Designing an antibody Fv against a DUF1579 family protein

How does an antibody grip a surface where aspartates and arginines lie among aromatic and aliphatic side chains? Covering nonpolar groups is generally favorable, but taking water away from a charge carries a cost. This site, on a DUF1579 family protein from Solirubrobacterales, presents both across its strands and loops.

Target sequence: MNDLITARPTAANDFAFLAGTWDVANRRRFSAGLWDEFPATCTVSMCVDDLVQLDHYDAPDFPGRGHVKAVTVRAYDVTADTWSIVWLCNYADPDFVPMVGRWDGEHGLFHATTADADGTPLDVRFVWTRDGDDRARWEQAFSYDGGATWDVNWTMDFTRRG

Starting Fv: VH: QVQLVQSGAEVKKPGSSVKVSCKASGGSVIDNDYMISWVRQAPGQGLEWMGGIFVVKGEPNYAQKFQGRVTITADESTSTAYMELSSLRSEDTAVYYCARDFEYNILRVWGQGTTVTVSS VL: DIQMTQSPSSVSTSVGDRVTITCRASQDIDKYLAWYQQKPGKAPKLLIYDADKLFSGVPSRFSGSGSGTDFTLTISTLQPEDFATYYCQQALDLVLTFGGGTKVDIK

Folding the sequences together gives this model.
Amino acid sequence: MNDLITARPTAANDFAFLAGTWDVANRRRFSAGLWDEFPATCTVSMCVDDLVQLDHYDAPDFPGRGHVKAVTVRAYDVTADTWSIVWLCNYADPDFVPMVGRWDGEHGLFHATTADADGTPLDVRFVWTRDGDDRARWEQAFSYDGGATWDVNWTMDFTRRG
Amino acid sequence: QVQLVQSGAEVKKPGSSVKVSCKASGGSVIDNDYMISWVRQAPGQGLEWMGGIFVVKGEPNYAQKFQGRVTITADESTSTAYMELSSLRSEDTAVYYCARDFEYNILRVWGQGTTVTVSS
Amino acid sequence: DIQMTQSPSSVSTSVGDRVTITCRASQDIDKYLAWYQQKPGKAPKLLIYDADKLFSGVPSRFSGSGSGTDFTLTISTLQPEDFATYYCQQALDLVLTFGGGTKVDIK
């Protein structure tokens, strides 16, 4: 029958805690040692028999872009035992190249290899950190040297809204 | 690949102004608020940063030497930055480059240069 | 504006030599320093960023070191294509500044 519904690894539940509504404190780097700080909200739900998570990101005062809206889709691949993550937004054309990874305890590590607009190889890394049921942290980092060094350029601190 | 294509060479009289354009072709999948800088080089001389602009925010910064004479603007919808230098003098004769950063203030992609000659 | 003092202004050298170029900042710029190579009639090319990180595609004979105010670019074994002018640039401040340049010429 459909094995995706009836028998799946415990890892399929690893993002379930994020369901709900969150206040999100953004820090996004725009220069050496200079960061924008701005608020957003995330409204997160499970769908497709808990194999997919939708996260509606809403930042009314995103620096330089005004009201930014985005959807993150997190989808669990039972066969690969991994999550795939895509970000779709109102300020850029869609990009369906996923970040792929998994959780290990209270930390989730996700990675994509791509290229920047001028064709230079670029690795992108997300690190999730869960701190109980009511707090979490996400960070994005770039590497232009094949993962030897990483430059964190965007962080989100999640605080559950009642 | 991103290329920065600049407007053509200019011959100007002292006291006039010049406006050089820099158009980015190609795009980035990763959308950071990047900076376009303007750097000039007089014949036989070194590189001189004039100013730059964060294209998304539209916020310019200028070298002290050029404050009051240079205006840098950007139009995100056309991926074009502009540099206007006023009150031109013969010592403003130079090649003017635009450049785009990639890791915050690191100038990775350079335009082909625009020669501006100031002579009477 | 942060001043960048680069030395020497020129060096005459031979293929196979080790070349060392220094750059001093007028204030602490942490690691935020880049090195560029420029050949006549061409735009500069990025070599090193964050003081010691080699940019993609740059040969490993180039290396950078230093932090704070004193920085060094080293070419371990000079090749014929390395005769050029080299510039440092501080990347800490929103107002960028270049060093005066170092011309590396054939002896």

Nothing here is measured: all structures and outcomes come from a computational model. Residues are numbered sequentially along each chain, not by an antibody scheme. Each design is made from the running best, initially the starting Fv.

1. Does heavy-chain Val29Gly with light-chain Phe55Leu bind more tightly or more loosely than the running best? Neither; it is predicted to bind about as well, and the starting Fv stays. The glycine brushes target Ala115, Asp116 and Ala117, and heavy-chain Ser28 gains a backbone hydrogen bond to that Ala117. The leucine gives up the phenylalanine's contact with target Thr120, so gain and loss may cancel.

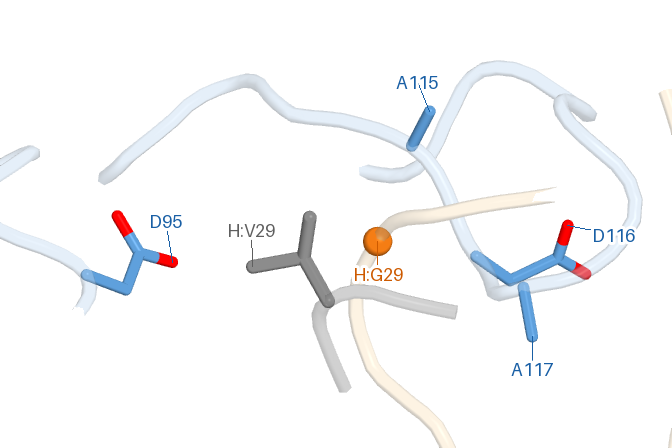
Heavy-chain Val29Gly near target Ala115, Asp116 and Ala117, with the old side chain gray, the new one orange and target residues blue. In every panel, a dashed line is a polar contact in that particular model; the discussion ignores those that don't recur across predictions.

2. What is the call on heavy-chain Asp31Glu/Phe54Leu with light-chain Leu94Arg: keep, cut or indifferent? Cut; predicted binding worsens greatly. Beforehand, heavy-chain Phe54 rests on target Phe30 and light-chain Leu94 on target Leu34. Losing a ring and putting a charge on this nonpolar patch could both hurt, but the model finds no reliable placement from which to read new contacts.

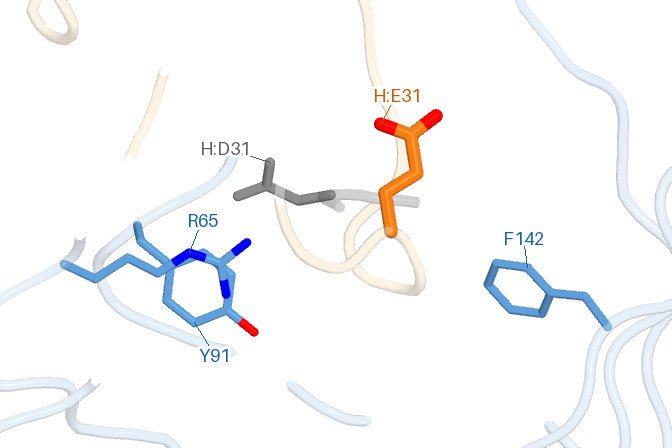
Heavy-chain Asp31Glu with target Arg65, Tyr91 and Phe142.

3. With heavy-chain Val29Leu/Phe54Tyr, is binding tightened or loosened? Seemingly neither in the model, so the running best stands. Neither valine nor leucine holds a lasting target contact, and the tyrosine lies against target Phe30 as the phenylalanine does. Either ring appears to serve.

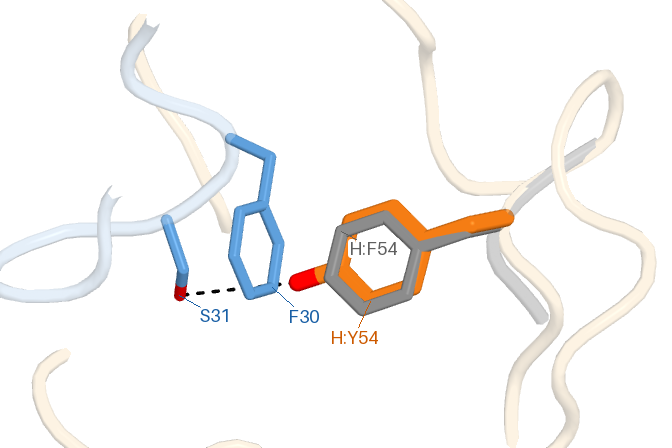
Heavy-chain Phe54Tyr with target Phe30 and Ser31.

4. Is heavy-chain Asp31Met/Arg108Met likely to make the Fv stickier? No, it is predicted to be less sticky. Heavy-chain Arg108's hydrogen bond to target Thr120 gives way to methionine contact with target Tyr144, and the Fv shifts. Hydrogen bonds form to target Arg28 and Asn153, but heavy-chain Tyr104 comes off target Phe30 and Ser31, apparently a poor exchange.

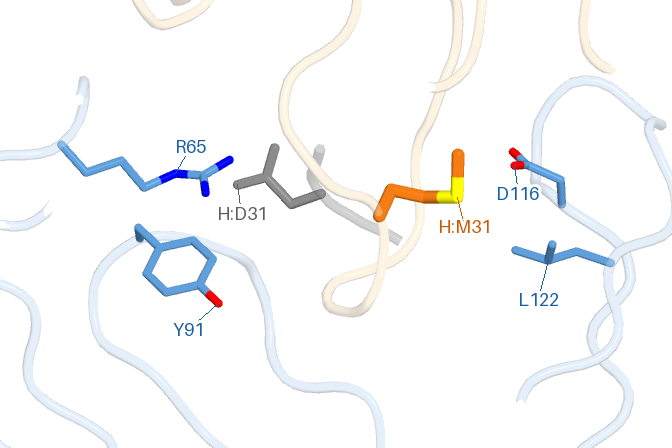
Heavy-chain Asp31Met with target Arg65, Tyr91, Asp116 and Leu122.

5. Should heavy-chain Tyr104Leu with light-chain Tyr32Asn bind worse than the running best? Yes, far worse by prediction. Heavy-chain Tyr104 lies along target Arg29, Phe30 and Ser31, whereas leucine only grazes that stretch. The asparagine likewise keeps little of light-chain Tyr32's contact with target Ala32. The smaller side chains probably cover too little surface.

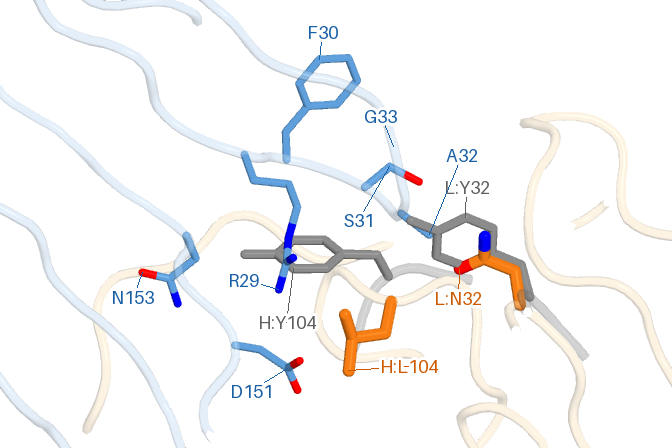
Heavy-chain Tyr104Leu and light-chain Tyr32Asn with target Arg29 through Gly33.

6. Does heavy-chain Arg100Asn/Glu103Val with light-chain Leu94Met hold the target more tightly or more loosely? Much more loosely, the model predicts. The valine keeps contact with target Tyr144 and removes a negative charge near target Asp151, while the methionine reaches target Phe30 as well as Leu34. Only the arginine's faint touch on target Ala117 disappears, so the contacts do not explain the drop.

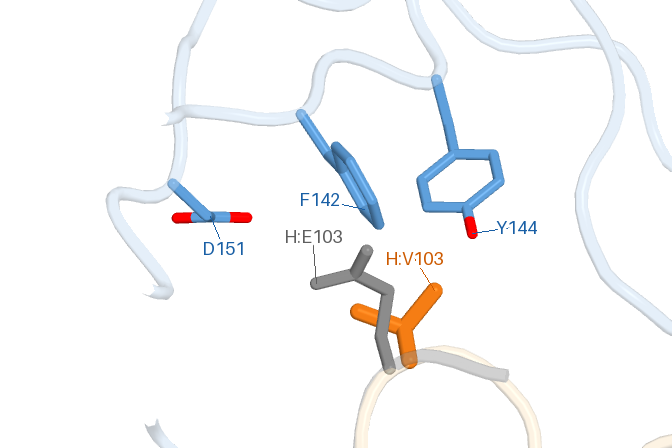
Heavy-chain Glu103Val with target Phe142, Tyr144 and Asp151.

7. Keep, cut or indifferent on heavy-chain Val29Gly/Arg108Lys? Keep; predicted binding improves, and this becomes the running best. The lysine retains the arginine's hydrogen bond to target Thr120 and adds salt bridges to target Asp116 and Asp118. The glycine has no stable contact, so a better fit of the compact charged tip among these acids is the likely reason, though neither mutation is tested alone.

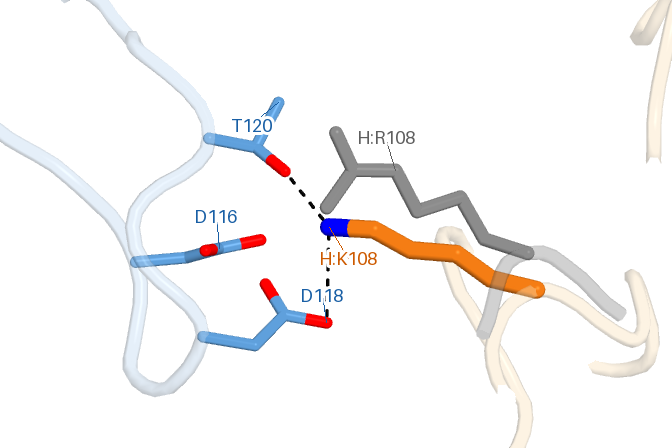
Heavy-chain Arg108Lys with target Asp116, Asp118 and Thr120.

8. Does heavy-chain Val56Asn/Tyr104Asp tighten or loosen binding? It loosens it sharply, by the look of the prediction. The asparagine loses the valine's close fit against target Gly64 and Arg65, and the aspartate loses the tyrosine's against target Arg29 through Ser31. Heavy-chain Phe102 and Glu103 also leave target Tyr144. Small polar groups seem poor substitutes for these packing surfaces.

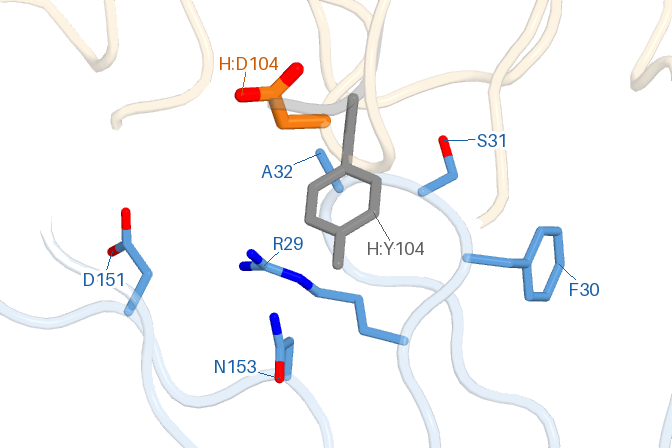
Heavy-chain Tyr104Asp with target Arg29 through Ala32, Asp151 and Asn153.

9. Is light-chain Leu92Val/Leu94Tyr likely to be stickier toward the target? No, it is expected to be much less sticky. The valine skims target Ser31 and Ala32 much as before, and the tyrosine still meets target Leu34. The ring may be too bulky, but the contacts show no clear cause.

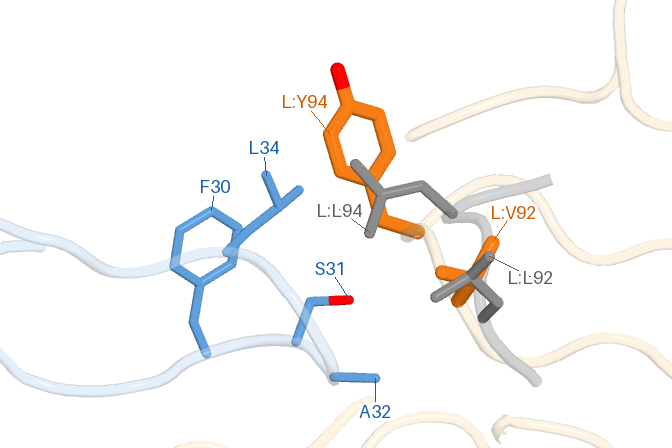
Light-chain Leu92Val/Leu94Tyr with target Phe30, Ser31, Ala32 and Leu34.

10. Should we expect light-chain Lys53Gln/Leu92Tyr to bind worse? Yes, it is modelled as worse than the running best. The lysine lies against target Thr149 and hydrogen-bonds to it, while glutamine merely brushes target Asp145. The tyrosine stays peripheral, like the leucine it replaces, so the lost lysine contacts are a plausible cause.

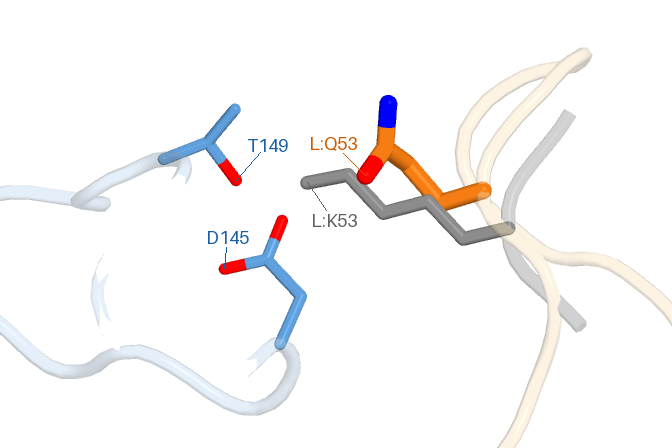
Light-chain Lys53Gln with target Asp145 and Thr149.

11. Would heavy-chain Tyr104Ala with light-chain Lys53Ile bind more tightly or more loosely? Far more loosely, according to the model. The alanine touches target Ala32 but cannot span target Arg29 through Ser31, and the isoleucine lets go of target Thr149. New contacts from heavy-chain Lys57 to target Phe30 and Gly64 apparently fail to compensate.

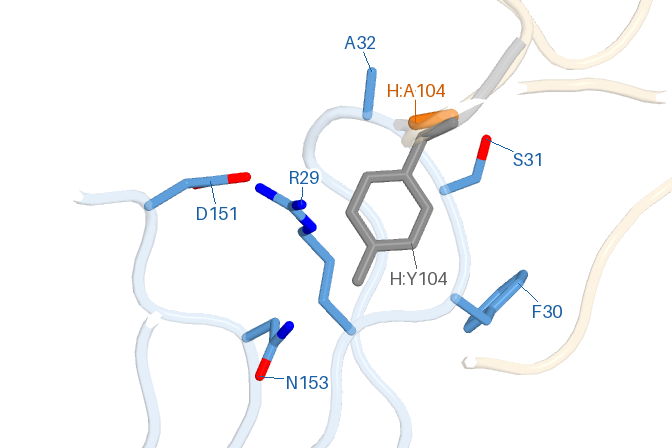
Heavy-chain Tyr104Ala with target Arg29 through Ala32.

12. What is the verdict on heavy-chain Tyr104Gly with light-chain Tyr32Trp/Leu92Ile? Cut; computed binding worsens. Glycine forfeits the ring's broad contact, while tryptophan still covers target Ala32. The loss is smaller than in the other designs replacing heavy-chain Tyr104, perhaps because light-chain Lys53 gains a salt bridge to target Asp151 and heavy-chain Val2 a backbone hydrogen bond to target Asp118.

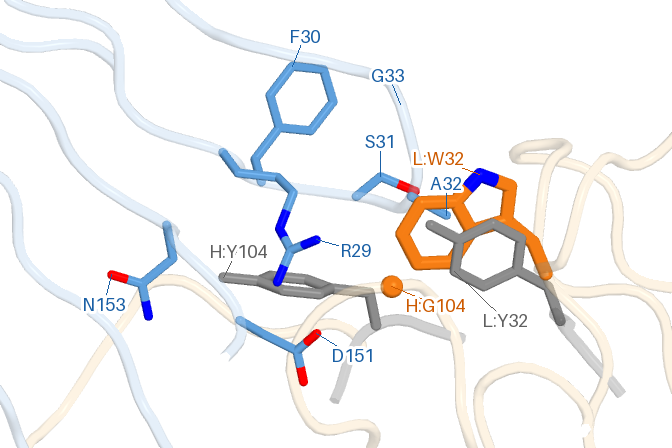
Heavy-chain Tyr104Gly and light-chain Tyr32Trp with target Arg29 through Gly33.

13. With heavy-chain Ser28Lys/Glu59Met/Glu103Lys, is binding tightened or loosened? Tightened, the prediction suggests, making this the running best. Heavy-chain Lys103 stays against target Tyr144 and forms a salt bridge with target Asp151, where the glutamate sets like charges together. Heavy-chain Met59 adds nonpolar contact with target Phe30, and heavy-chain Lys28 grazes target Asp93. The charge reversal is an appealing explanation, but all three may contribute.

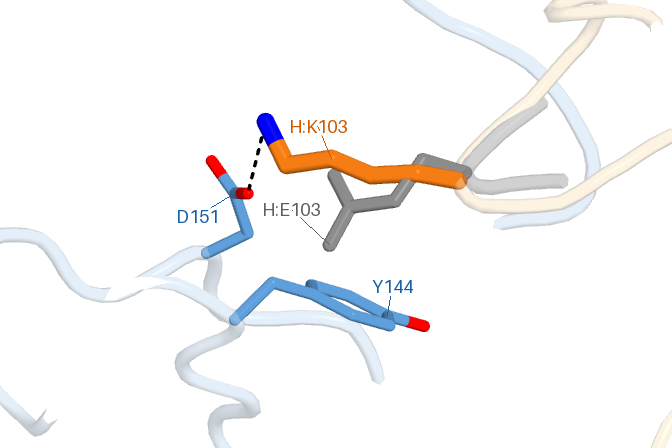
Heavy-chain Glu103Lys with target Tyr144 and Asp151.

14. Is heavy-chain Gly29Asp/Asp31Leu/Lys57Asn likely to give a stickier Fv? No, it is predicted to be far less sticky. The asparagine settles on target Gly64, abandoning the lysine's salt bridge to target Asp36 and contact with target Phe30. Heavy-chain Asn105 also loses its hydrogen bond to target Ser31. These losses seem to outweigh the leucine's closer fit against target Phe142.

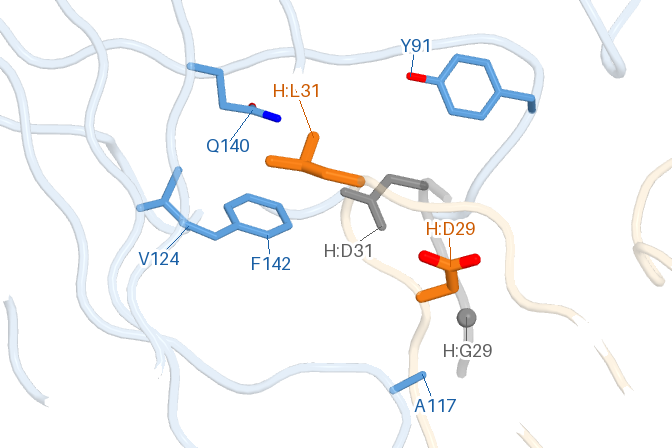
Heavy-chain Gly29Asp/Asp31Leu with target Tyr91, Ala117 and Phe142.

15. Should heavy-chain Lys28Leu/Arg100Met with light-chain Tyr32Phe bind worse than the running best? Yes, predicted binding is weaker. The phenylalanine keeps contact with target Ala32, but heavy-chain Lys108 loses its hydrogen bond to target Thr120, while others form to target Ala117 and Arg65. Removing two positive charges near an acid-rich surface may matter, though the mixed contacts leave the cause open.

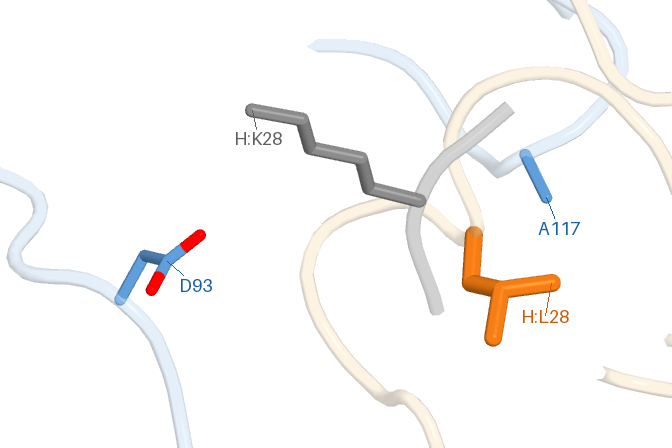
Heavy-chain Lys28Leu with target Asp93 and Ala117.

The overall best is design 13, which carries heavy-chain Ser28Lys/Val29Gly/Glu59Met/Glu103Lys/Arg108Lys and an unchanged light chain. It is predicted to bind far better than the starting Fv, with a confidently modelled interface.

Final Fv: VH: QVQLVQSGAEVKKPGSSVKVSCKASGGKGIDNDYMISWVRQAPGQGLEWMGGIFVVKGMPNYAQKFQGRVTITADESTSTAYMELSSLRSEDTAVYYCARDFKYNILKVWGQGTTVTVSS VL: DIQMTQSPSSVSTSVGDRVTITCRASQDIDKYLAWYQQKPGKAPKLLIYDADKLFSGVPSRFSGSGSGTDFTLTISTLQPEDFATYYCQQALDLVLTFGGGTKVDIK

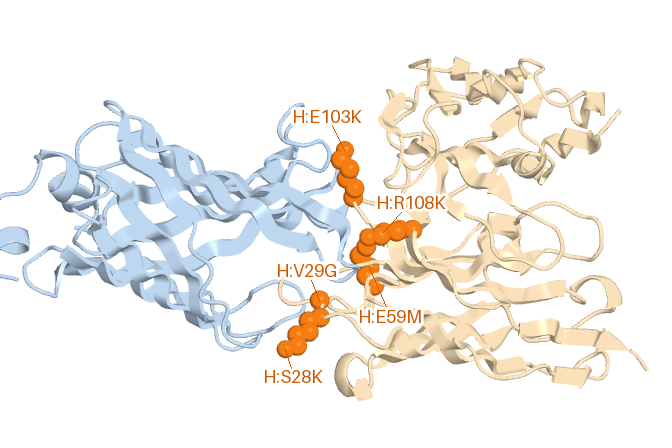
The final complex, with the target pale blue, the binder pale orange and side chains that differ from the start as orange spheres.

What, then, does this target want? The predictions favor positive charges facing its aspartates: heavy-chain Lys108 at target Asp116 and Asp118, heavy-chain Lys103 at target Asp151, heavy-chain Lys57 at target Asp36, and light-chain Lys53 at target Asp145.

They also favor aromatic and nonpolar cover from target Arg29 to Leu34. Heavy-chain Tyr104, Met59 and Phe54 (or tyrosine) gather around target Phe30, while light-chain Tyr32 and Leu94 meet target Ala32 and Leu34. Elsewhere, heavy-chain Val56 covers target Gly64 and Arg65, and heavy-chain Phe102 covers target Tyr144.

The predictions argue against shrinking heavy-chain Tyr104, replacing light-chain Leu94 with a longer, bulkier or charged side chain, and neutralizing the binder's lysines and arginines around the site. Because every design combines mutations, each single-position preference remains an inference.